# Substitutions in a nanobody against an Amycolatopsis anti-sigma factor antagonist

The target was an anti-sigma factor antagonist from Amycolatopsis.

Target sequence: MLERRGESGPRLRVRTGRPVPAVVVVHVDGEIDAMTSPELEAVVREAAAALPEVLVLDVHDVRFCGASGVGVLLRARDLVAAAGGTLRLAGAPAAVRRPLEVLGLAGEFETCTRAVVTLPAPRRPVEYDVWDAGFR

Starting nanobody, numbered sequentially rather than by an antibody scheme: QVQLVETGGGLVQAGGSLRLSCAASGNTFTILIAGWFRQAPGKQRELVAAIFGDGDTYYADSVKGRFTISRDNTKGSVYLQMNSLKPEDTAVYYCAANVRFPDGSIAKYWGRGTQVTVSS

In silico complex, binder last:
């Protein structure tokens, strides 16, 4: 190797925050495909293992979501539900919404805004900005 | 109602091993997920390991290869085998679980914790 420059940035970046004990937020930036899906699955599994009441999957910055990415979203929902919590999508762009619609899965996910998460009764709404929710 | 009770903590020298046990008792229930958390003085409580209902596991990076979570379905017990212990593993270890009752309701329970102290 005469020259080996820089590792390109990852095609997927995932950040996790816990604004309150009941809520874990997983922010996803980039592309969800067969190559990046295992990384996202691992982060969601860690987040679910933390026993949140709600796991918010913030997909606002997702630019591509292939068939394997839809599979990850479904498995994430089922994993969180099997653990006793609820997965919610936040900020789904066309890159996420269109594959879900094409596959007839648009109604399979609970949603929330990026500013407010409503906890199950008898809890009160938790206001937070996903970008400021204790991400490090 | 469910109670979780941790046992197996204690004082051990660095490089040693301990096995923590979490016994769940109470009304009829199904454990959906169980895990071990730890909290050192002045630090936030952190997830150490978890075991899902299907037997799949999670480990924090700091403990991978050293700790093993397991369960005994016949006793409803959850275990944490801790090998190659380091002083930074010193903490109160808590068992926690989400359970489902026959009426379909789900609740989370925490144990009271067991102290693990690893001396150098």
């Amino acid at each position: 190797m005469l020259e080996r420059r820089g590792e390109s940035g990852p095609r997927l970046r995932v950040r996790t925050g816990r604004p309150v004990p009941a809520v874990v937020v997983v922010h996803v930036d980039g592309e969800i495909d067969a190559m990046t899906s295992p990384e996202l699955e691992a982060v969601v599994r860690e987040a679910a293992a933390a026993l949140p009441e709600v796991l918010v999957l913030d997909v606002h910055d997702v630019r591509f979501c292939g068939a394997s990415g839809v599979g990850v979203l479904l498995r994430a929902r089922d994993l969180v539900a099997a653990a006793g919590g609820t997965l919610r999508l936040a900020g789904a762009p066309a890159a996420v919404r269109r594959p879900l619609e094409v596959l007839g899965l648009a109604g399979e996910f609970e949603t929330c805004t990026r500013a407010v998460v409503t906890l199950p009764a008898p809890r009160r709404p938790v206001e937070y900005d996903v970008w400021d929710a204790g991400f490090r | 109602q469910v109670q979780l009770v941790e046992t197996g903590g204690g004082l051990v020298q660095a490089g040693g091993s301990l096995r923590l046990s979490c016994a769940a008792s109470g009304n009829t229930f199904t454990i959906l997920i169980a895990g071990w958390f730890r909290q050192a003085p002045g630090k936030q409580r952190e997830l150490v390991a978890a075991i899902f209902g299907d037997g799949d596991t999670y480990y924090a990076d700091s403990v991978k290869g050293r700790f093993t979570i397991s369960r005994d379905n016949t006793k409803g017990s959850v275990y944490l085998q801790m090998n190659s212990l380091k002083p930074e593993d010193t903490a109160v270890y808590y068992c926690a679980a989400n359970v489902r009752f026959p009426d379909g309701s789900i609740a989370k329970y925490w144990g009271r914790g067991t102290q693990v102290t690893v001396s150098s």

All structures and outcomes described here were computed, and none was verified by measurement.

Round 1. Leu32Tyr changed a CDR1 residue that rested against target Ala83. What the variant did to predicted binding, relative to the starting design, was reduce it sharply. It could not be placed reliably on the target, so its contacts were unknown; the larger, more polar ring may have fitted poorly there. The starting design remained the incumbent.

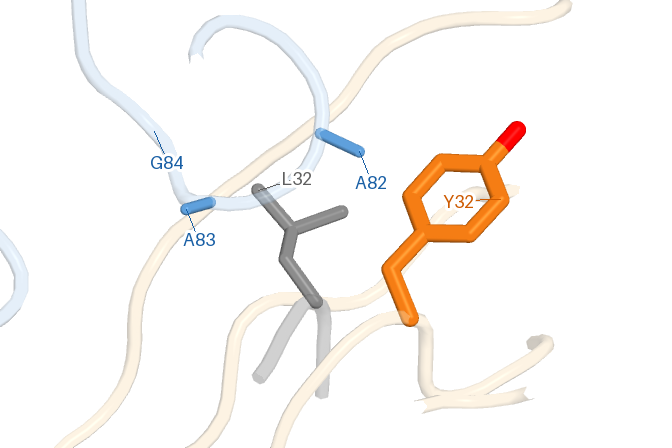
Leu32Tyr beside target Ala82, Ala83 and Gly84, with the old side chain gray, the new one orange and target residues blue. Here and below, any dashes link polar atoms that lie close in one sampled model; the text counts only contacts that most of the models share.

Round 2. Phe52Leu replaced a CDR2 ring that lay across the target's helical residues Arg45, Ala48, Ala49, Leu79 and Ala83. The result was likely a far poorer binder than the incumbent, and no convincing complex emerged. An alanine-rich surface offers little relief, and leucine probably covered too little of it.

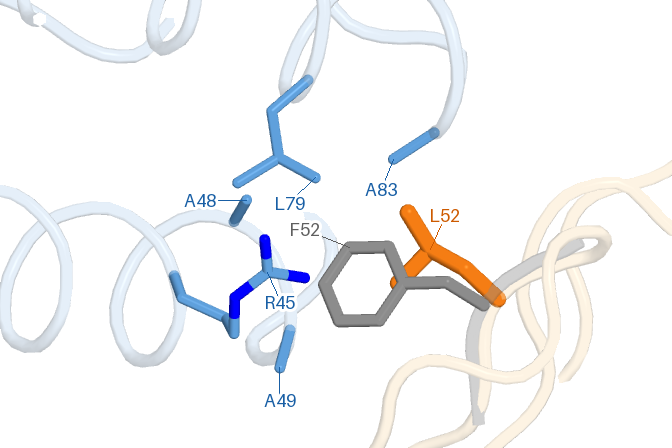
Phe52Leu laid onto the incumbent's pose, with target Arg45, Ala48, Ala49, Leu79 and Ala83.

Round 3. Leu32Ile and Phe52Asp revisited both positions, joined by Ala97Trp in CDR3, where the alanine grazed target Leu51. Against the incumbent, the set was predicted to leave a much poorer binder, with no settled placement. Burying a carboxylate on the largely nonpolar patch was a plausible cost, but the three effects could not be separated.

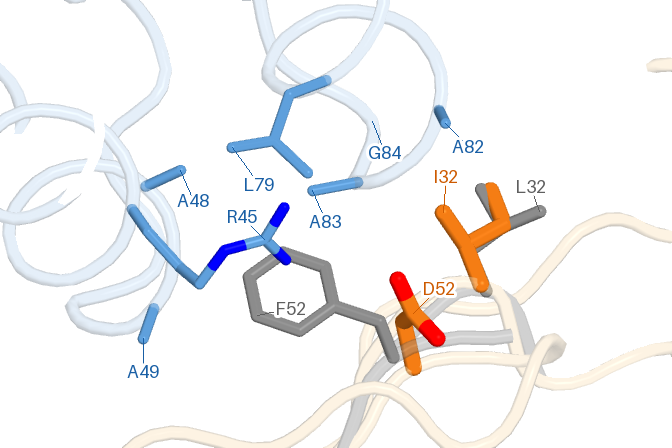
Phe52Asp and Leu32Ile laid onto the incumbent's pose, near target Arg45, Ala49, Leu79 and Ala83.

Round 4. Ala50Gly removed a CDR2 methyl group that touched target Ala49. On the target, this was a probable wash, and it was not kept. Glycine made no lasting contact, and the binder's framework Leu47 lost its packing against target Ala50. Neither contact seemed to contribute much.

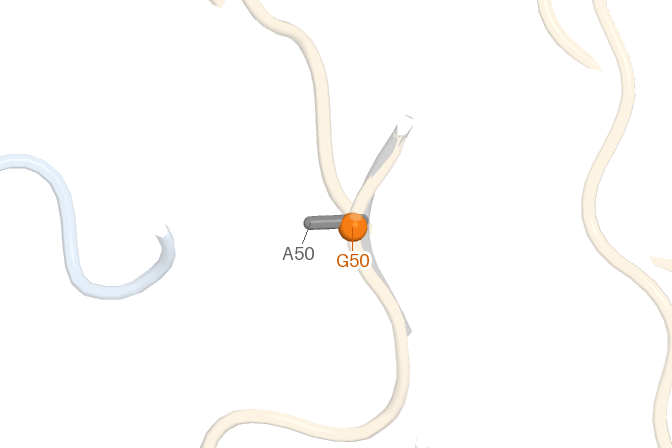
Ala50Gly, with the earlier binder laid onto the new pose and no target residue near enough to draw.

Round 5. Leu32Glu, Ile33Val and Tyr58Leu came together. In CDR1, Leu32 met target Ala83, while Ile33 met target Ala49, Leu51 and Ala83; in CDR2, Tyr58 hydrogen-bonded to target Glu46 and lay against it and Ala49. Computationally, the variant bound very unfavorably compared with the incumbent, and its position was unresolved. A charge at a nonpolar contact, reduced packing, or both could have been responsible.

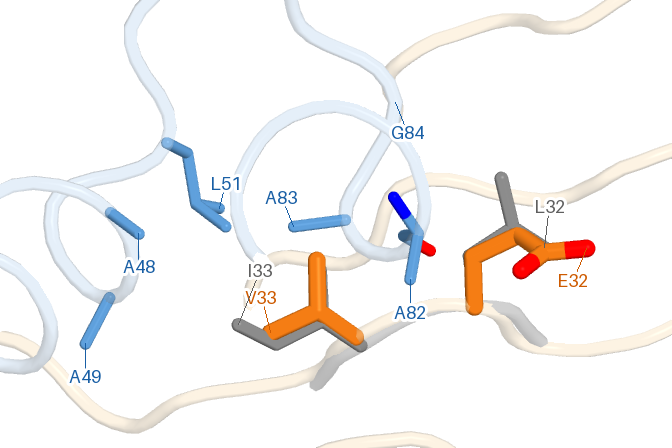
Ile33Val and Leu32Glu laid onto the incumbent's pose, near target Ala49, Leu51 and Ala83.

Round 6. Tyr58Ala removed that same CDR2 ring, and Asn98Arg lengthened a CDR3 residue that hydrogen-bonded to the backbone of target Ala83. The pair was expected to strengthen the complex, and the variant became the incumbent. Arg98 hydrogen-bonded to the target backbone at Leu51, Pro52 and Ala83 and leaned on Leu51 and Gly84, while Ala58 touched target Arg45. Elsewhere, binder Leu47 and Ile106 lost their packing on target Ala50 and Gly84, respectively, and binder Asp61 came near the like-charged target Glu46. Arginine's reach and hydrogen-bond donors suit the exposed carbonyls where helices give way to loops. That may have outweighed the losses, although neither substitution was tried alone.

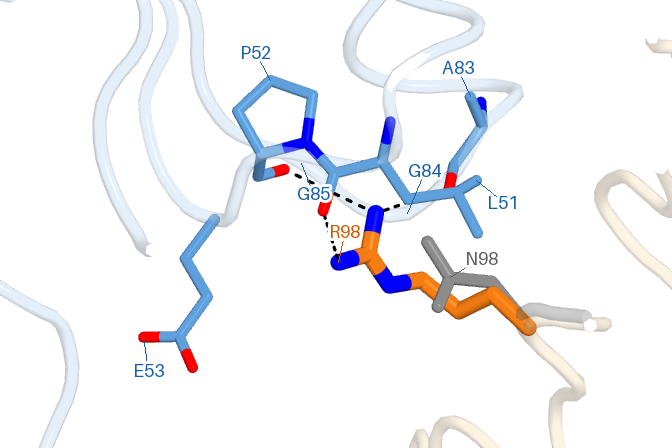
Asn98Arg among target Leu51, Pro52, Glu53, Ala83, Gly84 and Gly85.

Round 7. Tyr59Ile altered a CDR2 residue that only brushed target Glu46. What it did to modelled binding was essentially nothing, and the incumbent stood. Isoleucine found no steady partner, consistent with a peripheral position.

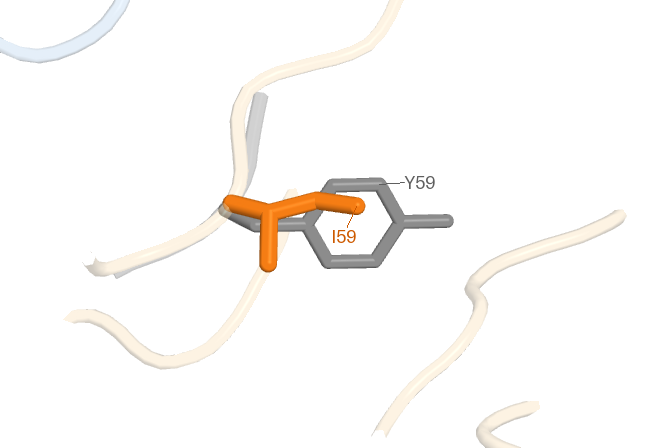
Tyr59Ile, with no target residue close enough to draw.

Round 8. Ala50Phe put a ring in place of the CDR2 methyl that touched target Ala49. This was likely a much poorer binder than the incumbent, with no dependable docking. Since glycine had been tolerated, the position probably needed to stay small so that the target helix could approach.

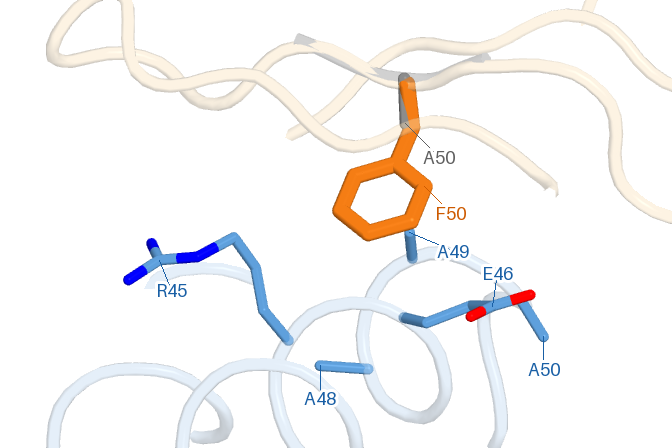
Ala50Phe laid onto the incumbent's pose, against target Arg45, Glu46, Ala48, Ala49 and Ala50.

Round 9. Ala58Phe enlarged the CDR2 residue touching target Arg45, and Ala107Arg changed a CDR3 residue with no regular target contact. Against the incumbent, they were predicted to leave binding about the same, and neither was kept. Phe58 lay against target Arg45, Glu46 and Ala49, binder Asp61 was no longer near Glu46, and Arg107 stayed unengaged. The added contacts brought no evident gain, suggesting that a ring at binder position 58 was dispensable.

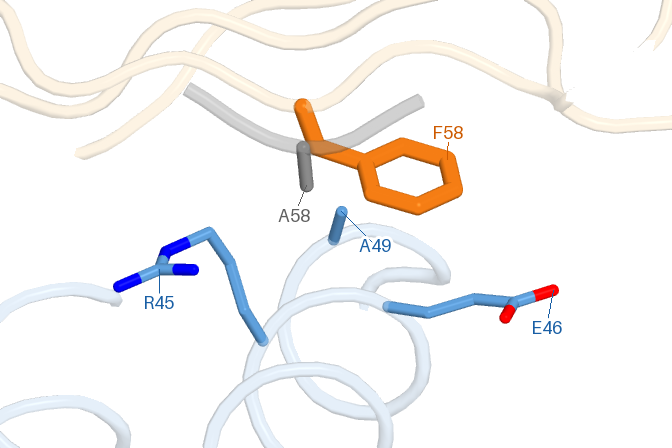
Ala58Phe with target Arg45, Glu46 and Ala49.

Round 10. Ile33Asp changed the CDR1 residue nestled against target Leu51 and Ala83, and Ile106Ser a CDR3 residue now just skimming target Gly84. On the target, the pair was a probable severe impairment, and no reliable complex was obtained. Stripping water from an aspartate between nonpolar side chains seemed the likelier cause, though the serine could have contributed.

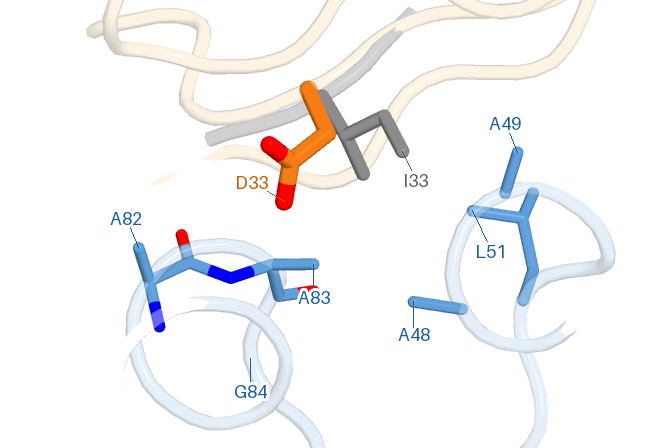
Ile33Asp laid onto the incumbent's pose, near target Ala49, Leu51 and Ala83.

Round 11. Lys108Arg exchanged a CDR3 lysine that lay against target Leu51 and hydrogen-bonded to its backbone. Computationally, the variant bound far less favorably than the incumbent and could not be positioned with confidence. The lysine had been near target Arg18 in the starting design, so a bulkier cation may have been unwelcome, but the contacts did not explain so large an effect.

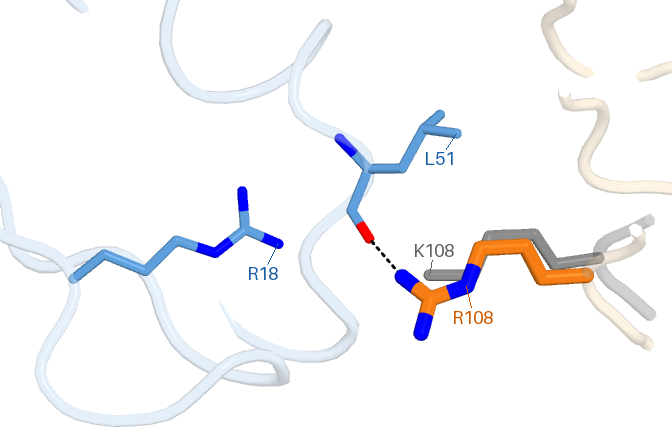
Lys108Arg with target Arg18 and Leu51.

Round 12. Pro102Ser replaced a CDR3 proline that had no persistent contact with the target. The variant was likely on par with the incumbent and was set aside. Serine made no steady contact either, and the loop apparently did not need proline's rigidity.

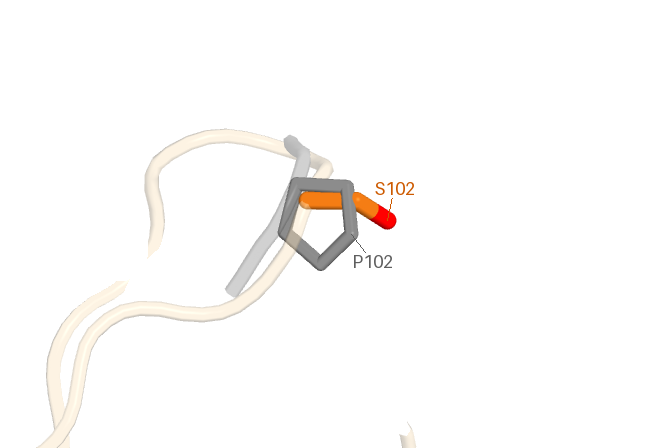
Pro102Ser, with no target residue within drawing distance.

Round 13. Lys108Leu removed the CDR3 amine that hydrogen-bonded to the backbone of target Leu51. The substitution was expected to strengthen the complex, and it was carried forward. Leu108 only grazed Leu51, so new packing did not account for the gain. Together with the arginine result, this suggested that a positive charge here cost more than its hydrogen bond returned, perhaps through desolvation or repulsion from target Arg18.

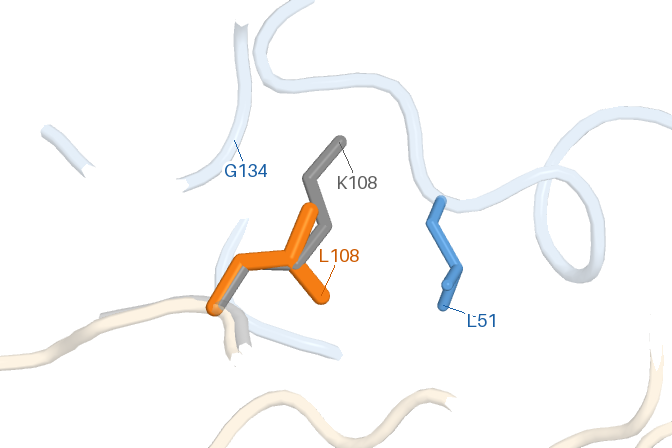
Lys108Leu with target Leu51 and Gly134, the earlier binder laid onto the new pose.

Round 14. Ile33Val, Thr57Ile and Ile106Lys changed CDR1, CDR2 and CDR3, respectively. Ile33 sat against target Leu51 and Ala83, Thr57 lightly touched target Arg45, and Ile106 skimmed target Gly84. What the variant did to predicted binding was reduce it, so the incumbent stayed. Val33 and Ile57 kept the same partners and Lys106 settled against Gly84, but binder Phe52 lost its contact with Arg45. That loss, or looser packing by the shorter valine, may have mattered; no substitution was isolated.

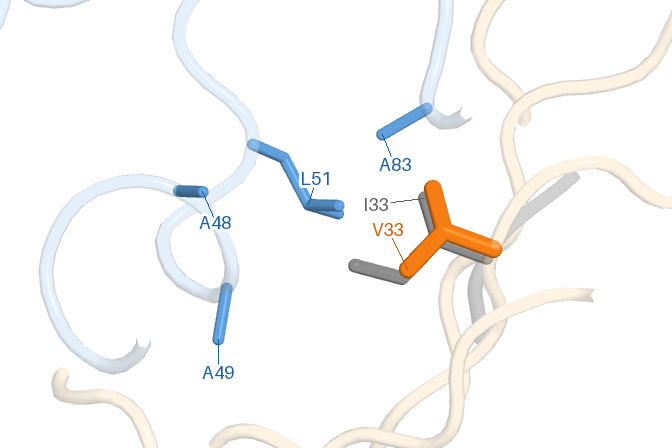
Ile33Val with target Ala48, Ala49, Leu51 and Ala83.

Round 15. Ala96Pro and Tyr109Trp altered the two ends of CDR3, where Ala96 barely reached target Leu51 and Tyr109 had no consistent partner. The result was likely a far poorer binder than the incumbent, without a credible bound arrangement. The old contacts offered little explanation. Proline may have disturbed the strand leading into the loop, though the tryptophan could not be excluded.

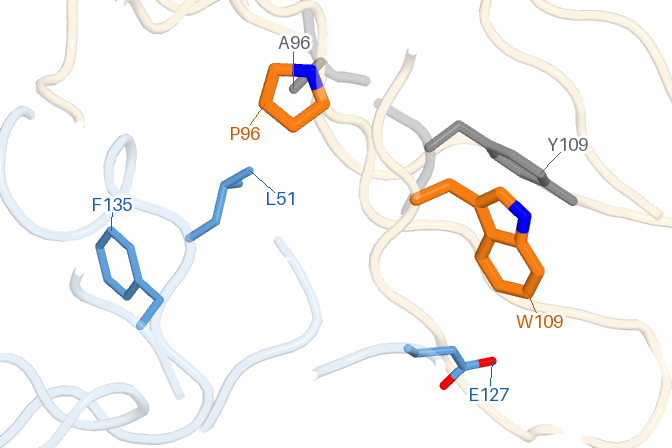
Ala96Pro and Tyr109Trp with target Leu51, Glu127 and Phe135.

Round 16. Phe52Trp and Asp56Leu in CDR2 were combined with Pro102Ser in CDR3. Phe52 covered target Arg45, Ala48, Ala49, Leu79 and Ala83, Asp56 formed a salt bridge with Arg45, and Pro102 had no steady partner. Against the incumbent, the set was predicted to leave a better binder, and all three were kept. Trp52 retained the old ring's contacts, reached target Ala82 and hydrogen-bonded to the backbone of target Leu79. Leu56 packed against Arg45 in place of the salt bridge, and Ser102 remained unengaged. Because Pro102Ser alone had been neutral, the gain probably came from CDR2. The broader indole and its NH donor offered a reasonable explanation, but their effect could not be separated from that of Leu56.

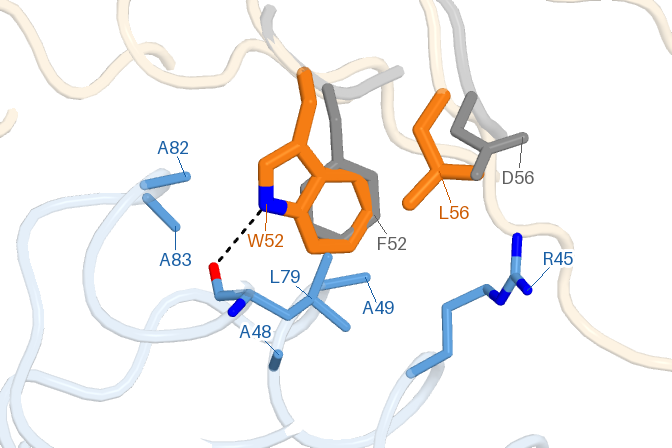
Phe52Trp and Asp56Leu with target Arg45, Ala48, Ala49, Leu79, Ala82 and Ala83.

The best design overall came from round 16 and was predicted to bind far better than the start, with a confidently modelled interface. It carried Phe52Trp, Asp56Leu, Tyr58Ala, Asn98Arg, Pro102Ser and Lys108Leu.

Final sequence: QVQLVETGGGLVQAGGSLRLSCAASGNTFTILIAGWFRQAPGKQRELVAAIWGDGLTAYADSVKGRFTISRDNTKGSVYLQMNSLKPEDTAVYYCAARVRFSDGSIALYWGRGTQVTVSS

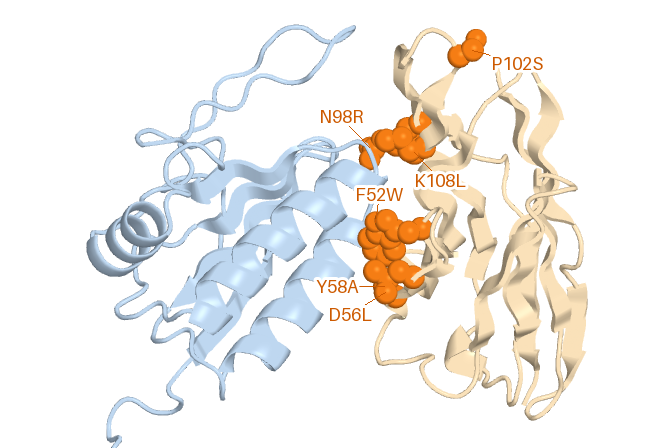
The whole final complex, with the target pale blue, the binder pale orange and side chains that differ from the start as orange spheres.

The predictions favored a binder that covered this target's alanine-rich helices with nonpolar side chains and donated hydrogen bonds to the nearby backbone. At binder position 52, that meant a broad aromatic, tryptophan in the best design, spanning target Arg45, Ala48, Ala49, Leu79, Ala82 and Ala83. At position 98, the favored designs had arginine, long enough to link the target backbone at Leu51 and Pro52 with that at Ala83.

Around these, binder Leu32 and Ile33 covered target Ala83, with Ile33 also reaching Leu51, while framework Phe37 and Leu47 covered the target from Ala49 to Leu51. Target Arg45 was met by packing from binder Leu56 and Ala58 and a hydrogen bond from the Thr57 backbone, with no salt bridge required. The predictions also favored a small residue at binder position 50 and uncharged leucine at 108.

They disfavored tyrosine at binder position 32, phenylalanine at 50, leucine at 52 and arginine at 108. Acidic residues at 32, 33 or 52 and proline at 96 also looked best avoided, although that evidence came only from combined substitutions.